Editing an antibody against ribosomal protein uS17

The target is small ribosomal subunit protein uS17 from the Patescibacteria group, possibly just one domain of it, and the binder is an antibody Fv.

Target sequence: MKQVTPQTPAAKPPHRRFSGEVVSVSGQKTVRVKVETIKMHPKYRKQYTTRKHFAVHDEKNAAQVGNVILFEECRPLSKTKRWRLIAVVK

Starting design: VH: QVQLVESGPEMRKPGESLKISCKTSGYRFTAFWIAWVRQLPGKGLQWMGIIYPGDSDTRYHPSVQGHVTMSTDSSLTTAYLQWSSLKASDTGIYYCARILGTRDYILGLGSWGQGTLVTVSS VL: DIQLTQSPDSLAVSLGERATINCKSSQSLYSERLGENELAWYQHKSGQPPKLLFFWASYRASGVSDRFSGSGSGTDFTLTIDNLQAEDVALYYCQHVSRDTSNFGQGTKLEIK

Predicted starting complex, target first:
């Protein structure tokens, strides 16, 4: 039998995933998550930090302020909530 | 910080009952699966099963199905493993662990109890 | 039911050298839903509970030294320990991680040569 390397699943492509720190919890199954990235400015050759905030759906209210979580893009749950919790890793 | 503290060592005879416990703290108990893993003498780690305290969904490894019962008490944030009739072959170390992930995403056993030694002999 | 076979069963490696532990599964561990391989690695030192090293084959768990790396996909996976230290003496396990049944490999004993 010939071994075939699986192709990327056609029915469900990979979702974007990020890791970040929970900065607030709404109690309505939503956490606000800060993602920081340290970048090098190409023209000035200096480090700078970018910060982006995400509203992340936390169906079971698993996350607490100060946790680091892994979350992924999902279909919109509301106008501003298109991310869902995968795991609390810290 | 996440902490799982298991009950102390147990000595029993075959045919006796036993219930051991895993007291958790530092996280929302109902939001994460709890696993039980054992190590029999001279053997490696053996997955026994998992329970989700939020809805009591319970999955047993076939090798222990019908022999052990897993349960939880959310008011005490405690998971339990129990036998109605112990066998000598149940002698070993029993670990509880919190599964890293969510109900739908199971990544690995990220936080572990210290283990409970269970000795079953005539 | 997915079986995992580790190799070797034991190995001895000199301090500062590289240790390599392999894990082979009876079926692919790739999940279409996740886009990831459902494999974890653990270190189990005498007198301590097991410690998670990697999940999804290559994602490092909190507190794990960068001397460790996890790799592989499908049915073949590798744990690599560079610059071996005395504290790395332990048993190492791979695990297929699933809500239904999750089996461990038989374990690999790592010793200092």
């Amino acid at each position: 039998m010939k071994q075939v390397t699986p192709q990327t699943p056609a029915a469900k492509p990979p979702h974007r995933r990020f890791s970040g720190e929970v900065v607030s919890v709404s109690g309505q199954k939503t956490v606000r998550v800060k993602v920081e990235t340290i970048k090098m400015h190409p023209k000035y050759r200096k480090q700078y930090t970018t910060r982006k905030h995400f509203a992340v759906h936390d169906e079971k209210n698993a996350a607490q302020v100060g946790n680091v979580i892994l979350f992924e893009e999902c279909r919109p749950l509301s106008k501003t909530k298109r991310w869902r919790l995968i795991a609390v890793v810290k | 910080q996440v902490q799982l503290v298991e009950s102390g060592p147990e000595m029993r005879k075959p045919g006796e009952s036993l219930k051991i416990s895993c007291k958790t703290s530092g996280y929302r108990f109902t939001a994460f699966w709890i696993a039980w893993v054992r190590q029999l003498p001279g053997k490696g780690l053996q997955w026994m099963g998992i329970i989700y305290p939020g809805d009591s969904d319970t999955r047993y490894h076939p090798s222990v199905q019908g022999h052990v019962t897993m349960s939880t008490d959310s008011s005490l944030t405690t998971a339990y493993l129990q036998w109605s009739s112990l066998k000598a072959s149940d002698t070993g170390i029993y670990y509880c662990a919190r599964i890293l992930g969510t109900r739908d995403y199971i990544l690995g056993l990220g936080s572990w109890g210290q283990g409970t030694l269970v000795t079953v002999s005539s | 039911d997915i079986q995992l076979t580790q190799s070797p069963d034991s190995l001895a490696v000199s301090l500062g050298e590289r240790a390599t532990i392999n894990c082979k599964s009876s079926q692919s561990l790739y999940s279409e839903r996740l886009g990831e391989n459902e494999l974890a690695w653990y270190q189990h030192k005498s007198g301590q509970p097991p410690k998670l090293l990697f999940f999804w084959a290559s994602y490092r768990a909190s507190g794990v030294s960068d001397r460790f790396s996890g790799s592989g996909s499908g049915t073949d996976f590798t744990l690599t320990i560079d610059n071996l230290q005395a504290e790395d003496v332990a048993l190492y396990y791979c695990q297929h991680v699933s809500r239904d049944t999750s089996n461990f490999g038989q374990g690999t004993k790592l010793e200092i040569k």

H: and L: mark the binder's heavy and light chains, and unprefixed residues belong to the target. Numbering runs sequentially along each chain rather than following an antibody scheme. Every structure and outcome here is a computer prediction, untested by experiment.

The starting design sits across the target's C-terminal strand and a nearby loop. CDR-H1 and CDR-H2 cover the loop from Lys60 to Ala62. In CDR-H3, H:Thr102 makes a backbone-to-backbone hydrogen bond with Ile86, while H:Tyr105 hydrogen-bonds to Glu72 and Arg84. From the light chain, L:Glu36 forms a salt bridge with Arg17, and L:Trp56 lies against Arg17, Leu70 and Ile86.

Candidate 1. H:Tyr52Met replaces a CDR-H2 ring that rests on Lys60. Predicted affinity rises, making this the running best. The methionine only grazes Lys60, but the pose shifts: H:Arg103 meets Glu59 and L:Phe55 meets Leu70, while H:Thr102 stops packing on Ile86. The benefit may come from a flexible side chain letting the antibody settle differently.

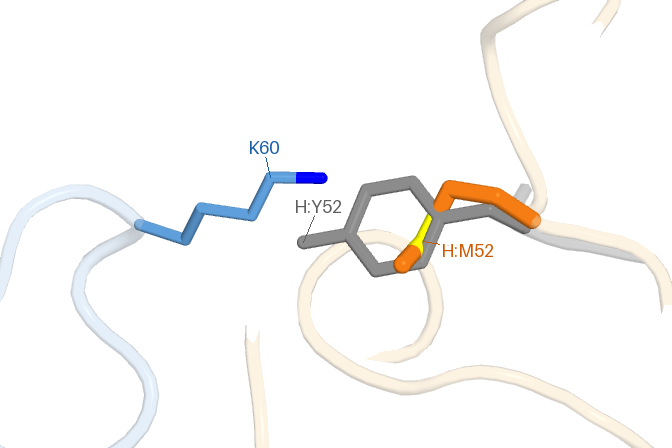
H:Tyr52Met beside Lys60, with the old side chain gray, the new one orange and the target blue. Throughout, dashed lines are the polar contacts of just the one model drawn; the discussion ignores those that don't recur across predictions.

Candidate 2. H:Pro53Ala changes the next residue, which has no lasting contact with the target. Predicted affinity holds level, and the edit is dropped. Alanine makes no contact either, and the loop apparently manages without proline's rigidity.

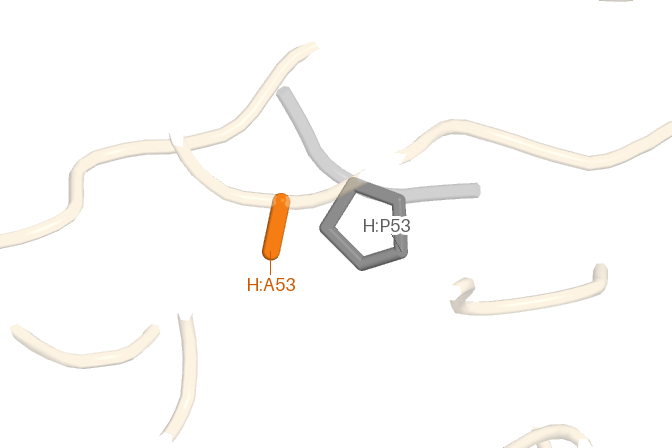
H:Pro53Ala, with no target residue near enough to draw.

Candidate 3. H:Arg98Lys alters a residue at the base of CDR-H3 that brushes Val88. With predicted affinity about the same, arginine stays. Lysine loses that touch, H:Thr102 regains Ile86, and the new Glu59 and Leu70 contacts disappear. H:Arg103 also ends up near the like-charged Lys60. These small changes may offset one another.

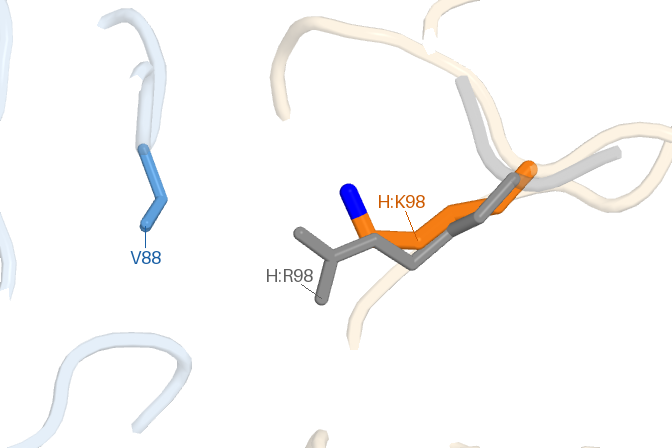
H:Arg98Lys near Val88.

Candidate 4. H:Tyr105Met swaps out the tyrosine that hydrogen-bonds to Glu72 and Arg84 and packs against Glu72 and Ile86. Predicted affinity falls sharply, and the edit is rejected. Methionine keeps only the Ile86 packing. The pose shifts and H:Thr102 loses its backbone bond, although new contacts form along Ala87 to Val89. Tyrosine probably suits this spot because its ring covers a hydrophobic side chain while its hydroxyl engages charged ones.

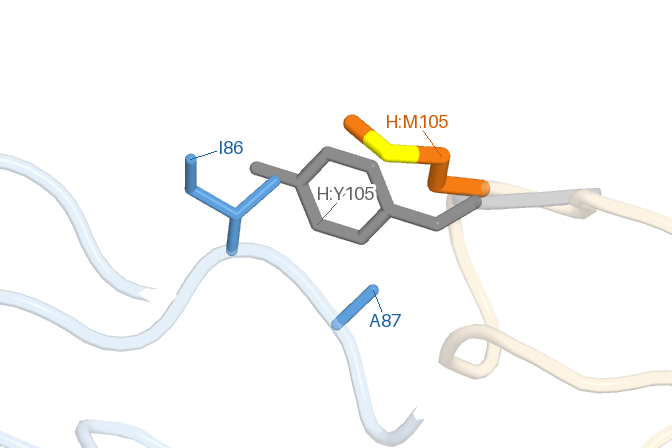
H:Tyr105Met by Ile86 and Ala87, with the old binder overlaid on the new pose.

Candidate 5. H:Tyr27Thr shrinks a CDR-H1 residue that just reaches Gln64. There is no real change in predicted affinity, so the running best stands. Threonine falls short of the target. H:Thr102 grips Ile86 more fully while the Glu59 and Leu70 contacts lapse, seemingly an even trade.

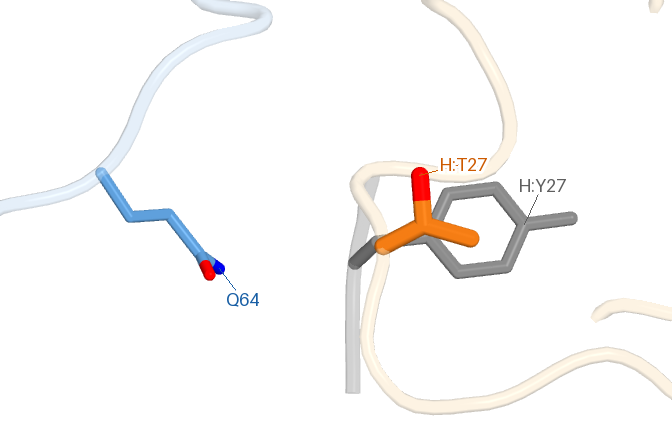
H:Tyr27Thr near Gln64.

Candidate 6. H:Arg28Gln removes the charge from a side chain lying against Asn61. Predicted affinity is steady, and the edit is set aside. Glutamine lies against Asn61 too, suggesting that this contact needs no positive charge.

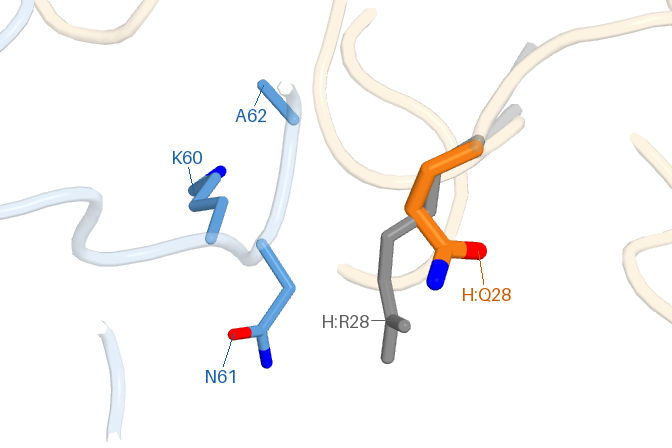
H:Arg28Gln alongside Lys60, Asn61 and Ala62.

Candidate 7. H:Arg103Glu reverses the charge of a CDR-H3 residue that packs on Glu59. Predicted affinity rises, and this becomes the running best. Glutamate still touches Glu59, and H:Tyr105 now packs on Arg84 as well. An acid beside Glu59 looks unpromising, but Lys60 and Arg84 are also nearby, so the site as a whole may prefer negative charge.

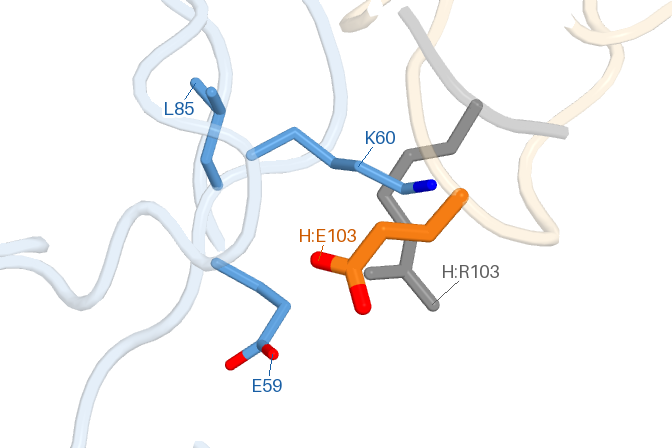
H:Arg103Glu with Glu59, Lys60 and Leu85.

Candidate 8. H:Ile99Asp and L:Glu32Pro arrive together. The isoleucine has no stable target contact, and the glutamate skims Lys12. The pair raises predicted affinity, and both edits carry forward. Neither new residue holds onto the target, but H:Leu100 trades packing on Ala87 for a backbone bond with Val88, and H:Met52 and H:Glu103 close on Lys60. An indirect effect on loop shape is plausible, though neither edit can be credited alone.

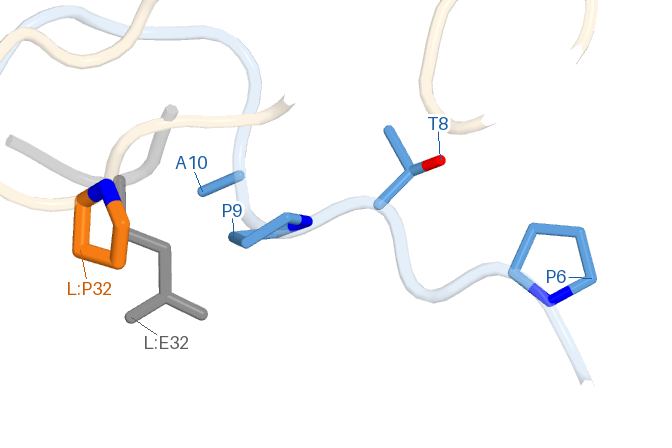
L:Glu32Pro with Pro6, Thr8, Pro9 and Ala10.

Candidate 9. H:Asp104Trp puts a large ring in place of an acid that forms a salt bridge with Arg84. Predicted affinity barely moves, and aspartate is kept. Tryptophan packs on Arg84, while H:Glu103 loses its own salt bridge to that arginine and H:Tyr105 its packing there. Aromatic rings pair well with arginine, which may make up for the losses.

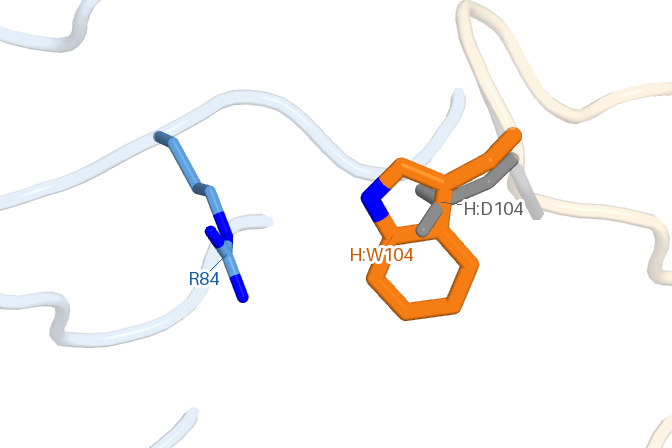
H:Asp104Trp next to Arg84.

Candidate 10. L:Tyr30Phe takes the hydroxyl off a CDR-L1 residue with no persistent target contact. The result is a tie in predicted affinity, leaving the running best in place. Phenylalanine finds no partner either, so the hydroxyl seems dispensable.

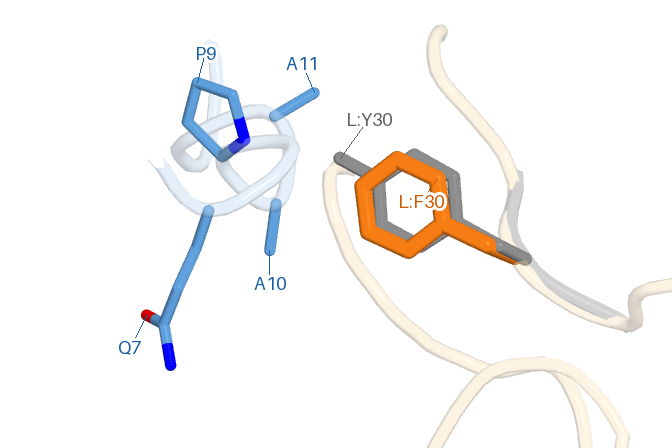
L:Tyr30Phe with Gln7, Pro9, Ala10 and Ala11.

Candidate 11. L:Val97Ser makes a CDR-L3 position polar, where valine does not engage the target. Predicted affinity stays put, and the edit is not kept. Serine also remains outside the interface, which likely explains the indifference.

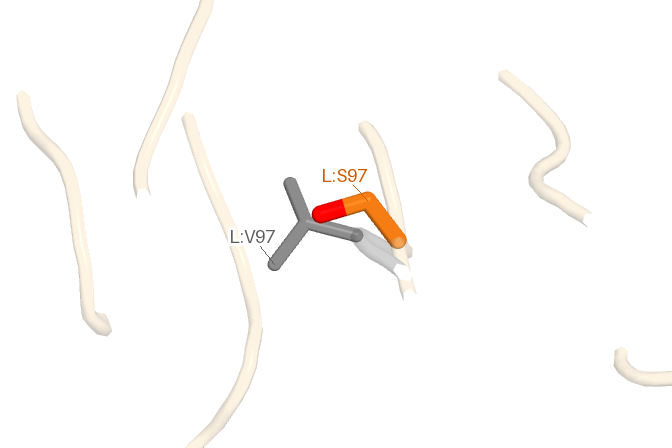
L:Val97Ser, with the old binder overlaid on the new pose and no target residue in drawing range.

Candidate 12. L:Tyr30Trp returns to the unengaged CDR-L1 tyrosine with a bigger ring. Predicted affinity neither rises nor falls, so tyrosine remains. Even tryptophan gains no firm hold, perhaps because the target's nearby N-terminal stretch offers no settled surface.

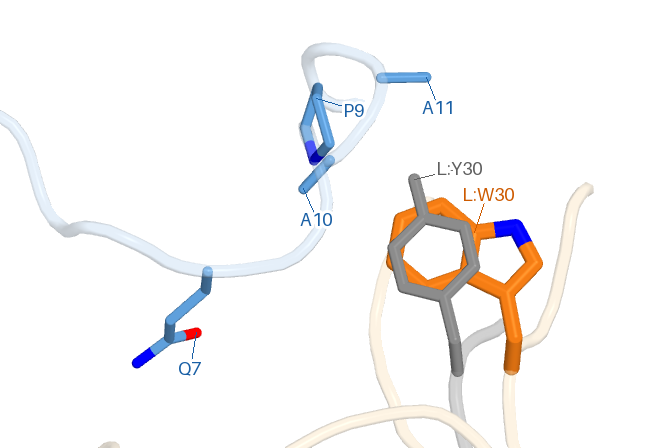
L:Tyr30Trp with Gln7, Pro9, Ala10 and Ala11.

Candidate 13. L:Gly35Ser adds a small polar side chain where glycine grazes Pro14. The running best stands, as predicted affinity is much the same. Serine loses the touch, which was probably worth little.

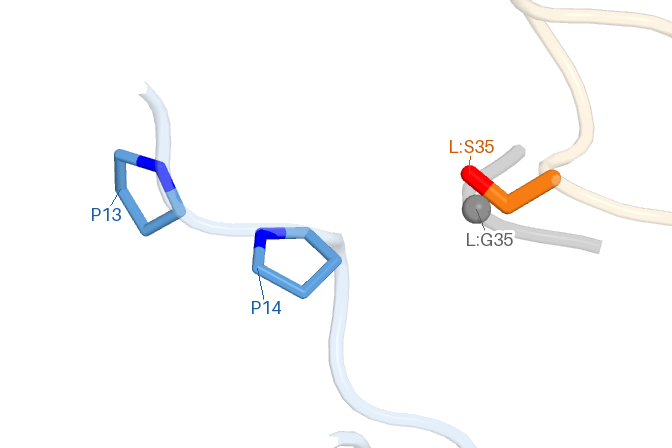
L:Gly35Ser near Pro13 and Pro14.

Candidate 14. L:Pro32Arg replaces the recently added proline, which makes no regular target contact. Predicted affinity is essentially unchanged, and proline stays. Arginine only brushes Pro14. The tie suggests that the gain in candidate 8 does not depend on proline specifically.

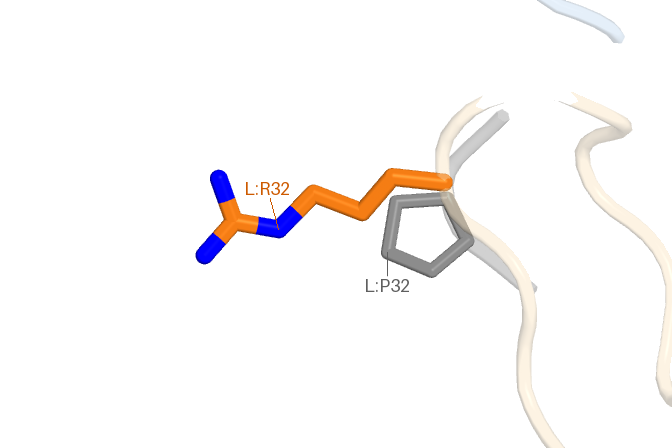
L:Pro32Arg, with no target residue close enough to show.

Candidate 15. H:Arg28Thr shortens a residue that, in the running best, packs on Asn61 and hydrogen-bonds to its backbone. Predicted affinity comes out even, and the edit is left behind. Threonine preserves both interactions, so, as with glutamine, a neutral polar residue appears sufficient.

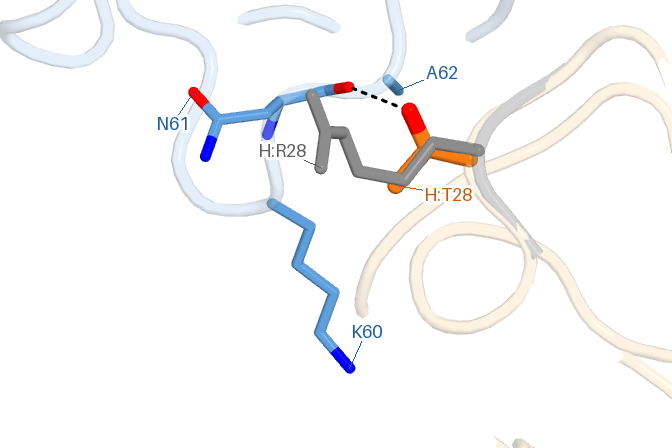
H:Arg28Thr alongside Lys60, Asn61 and Ala62.

Candidate 16. H:Leu100Met changes a residue that pairs its backbone with Val88 and packs on Val89. Little happens to predicted affinity, and leucine is retained. Methionine does both jobs, as one might expect from a hydrophobic side chain of similar size.

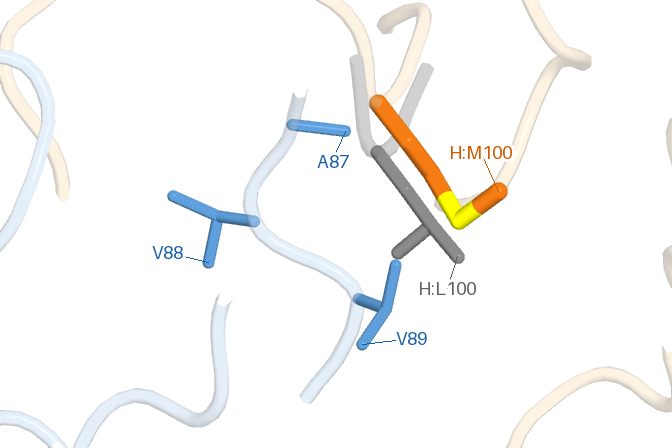
H:Leu100Met by Ala87, Val88 and Val89.

Candidate 17. L:Gly35Ala adds a methyl group to the glycine that skims Pro14. Predicted affinity is flat, so glycine remains. Like serine, alanine has no lasting contact, and the position seems to accept small residues without profiting from them.

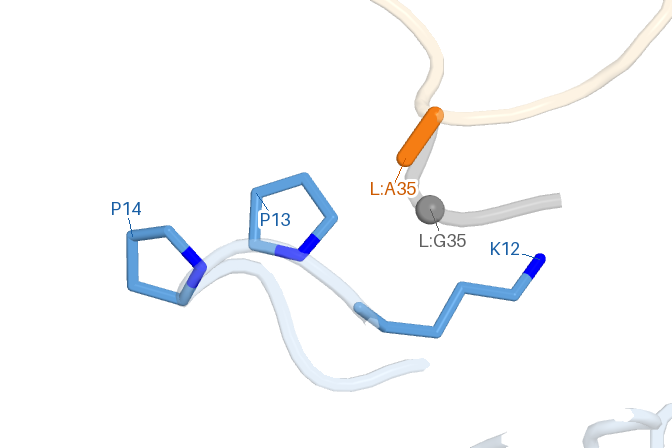
L:Gly35Ala near Lys12, Pro13 and Pro14.

Candidate 18. H:Thr102Val exchanges a hydroxyl for a methyl in the residue that packs on Leu85 and pairs its backbone with Ile86. Predicted affinity shows no clear change, and the edit is not adopted. Valine keeps both contacts and adds packing on Ile86. However, H:Met52 and H:Glu103 slip off Lys60 and H:Tyr105 stops packing on Glu72, possibly cancelling the better hydrophobic fit.

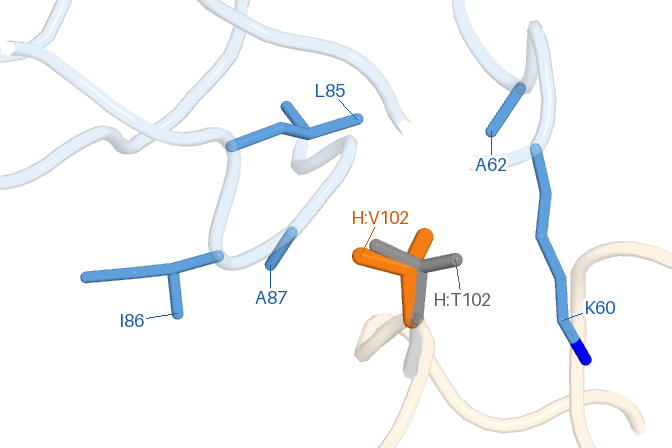
H:Thr102Val with Lys60, Ala62, Leu85, Ile86 and Ala87.

The overall best is candidate 8, carrying H:Tyr52Met, H:Ile99Asp, H:Arg103Glu and L:Glu32Pro. Its predicted affinity is far above that of the starting design, and its interface is modelled with confidence.

Final design: VH: QVQLVESGPEMRKPGESLKISCKTSGYRFTAFWIAWVRQLPGKGLQWMGIIMPGDSDTRYHPSVQGHVTMSTDSSLTTAYLQWSSLKASDTGIYYCARDLGTEDYILGLGSWGQGTLVTVSS VL: DIQLTQSPDSLAVSLGERATINCKSSQSLYSPRLGENELAWYQHKSGQPPKLLFFWASYRASGVSDRFSGSGSGTDFTLTIDNLQAEDVALYYCQHVSRDTSNFGQGTKLEIK

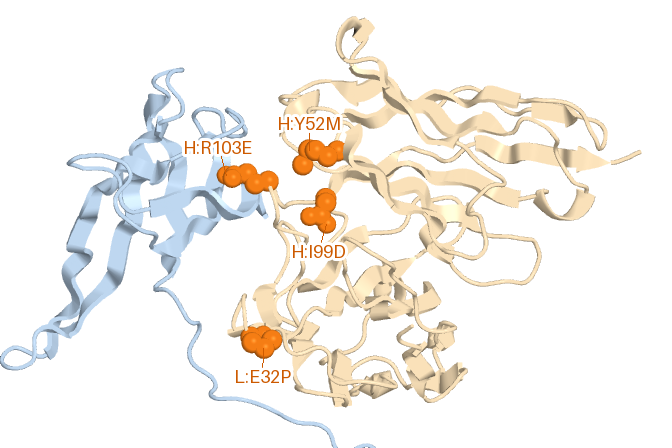
The final complex, with the target pale blue, the binder pale orange and side chains that differ from the start as orange spheres.

For this target, the predictions favor a CDR-H3 that runs along the C-terminal strand, bonding backbone to backbone with Ile86 and Val88. Leucine or methionine serves at H:100, and threonine or valine at H:102. The clearest side-chain preference is tyrosine at H:105, reaching Glu72, Arg84 and Ile86 at once. Around Arg84 and Lys60, glutamate beats arginine at H:103, while H:104 accepts aspartate or tryptophan. Methionine is preferred to tyrosine at H:52, and H:28 meets Asn61 about equally well with arginine, glutamine or threonine. H:Asp99 and L:Pro32 are supported only as a pair.

H:Ala31 and H:Phe32 cover Ala62 and its surroundings, L:Glu36 pairs with Arg17, and L:Trp56 rests on Leu70 and Ile86, though none of these is tested by an edit. The models argue against giving up the hydroxyl-bearing ring at H:105 or restoring arginine at H:103, and they offer little reward for lone changes at the fringe of CDR-L1.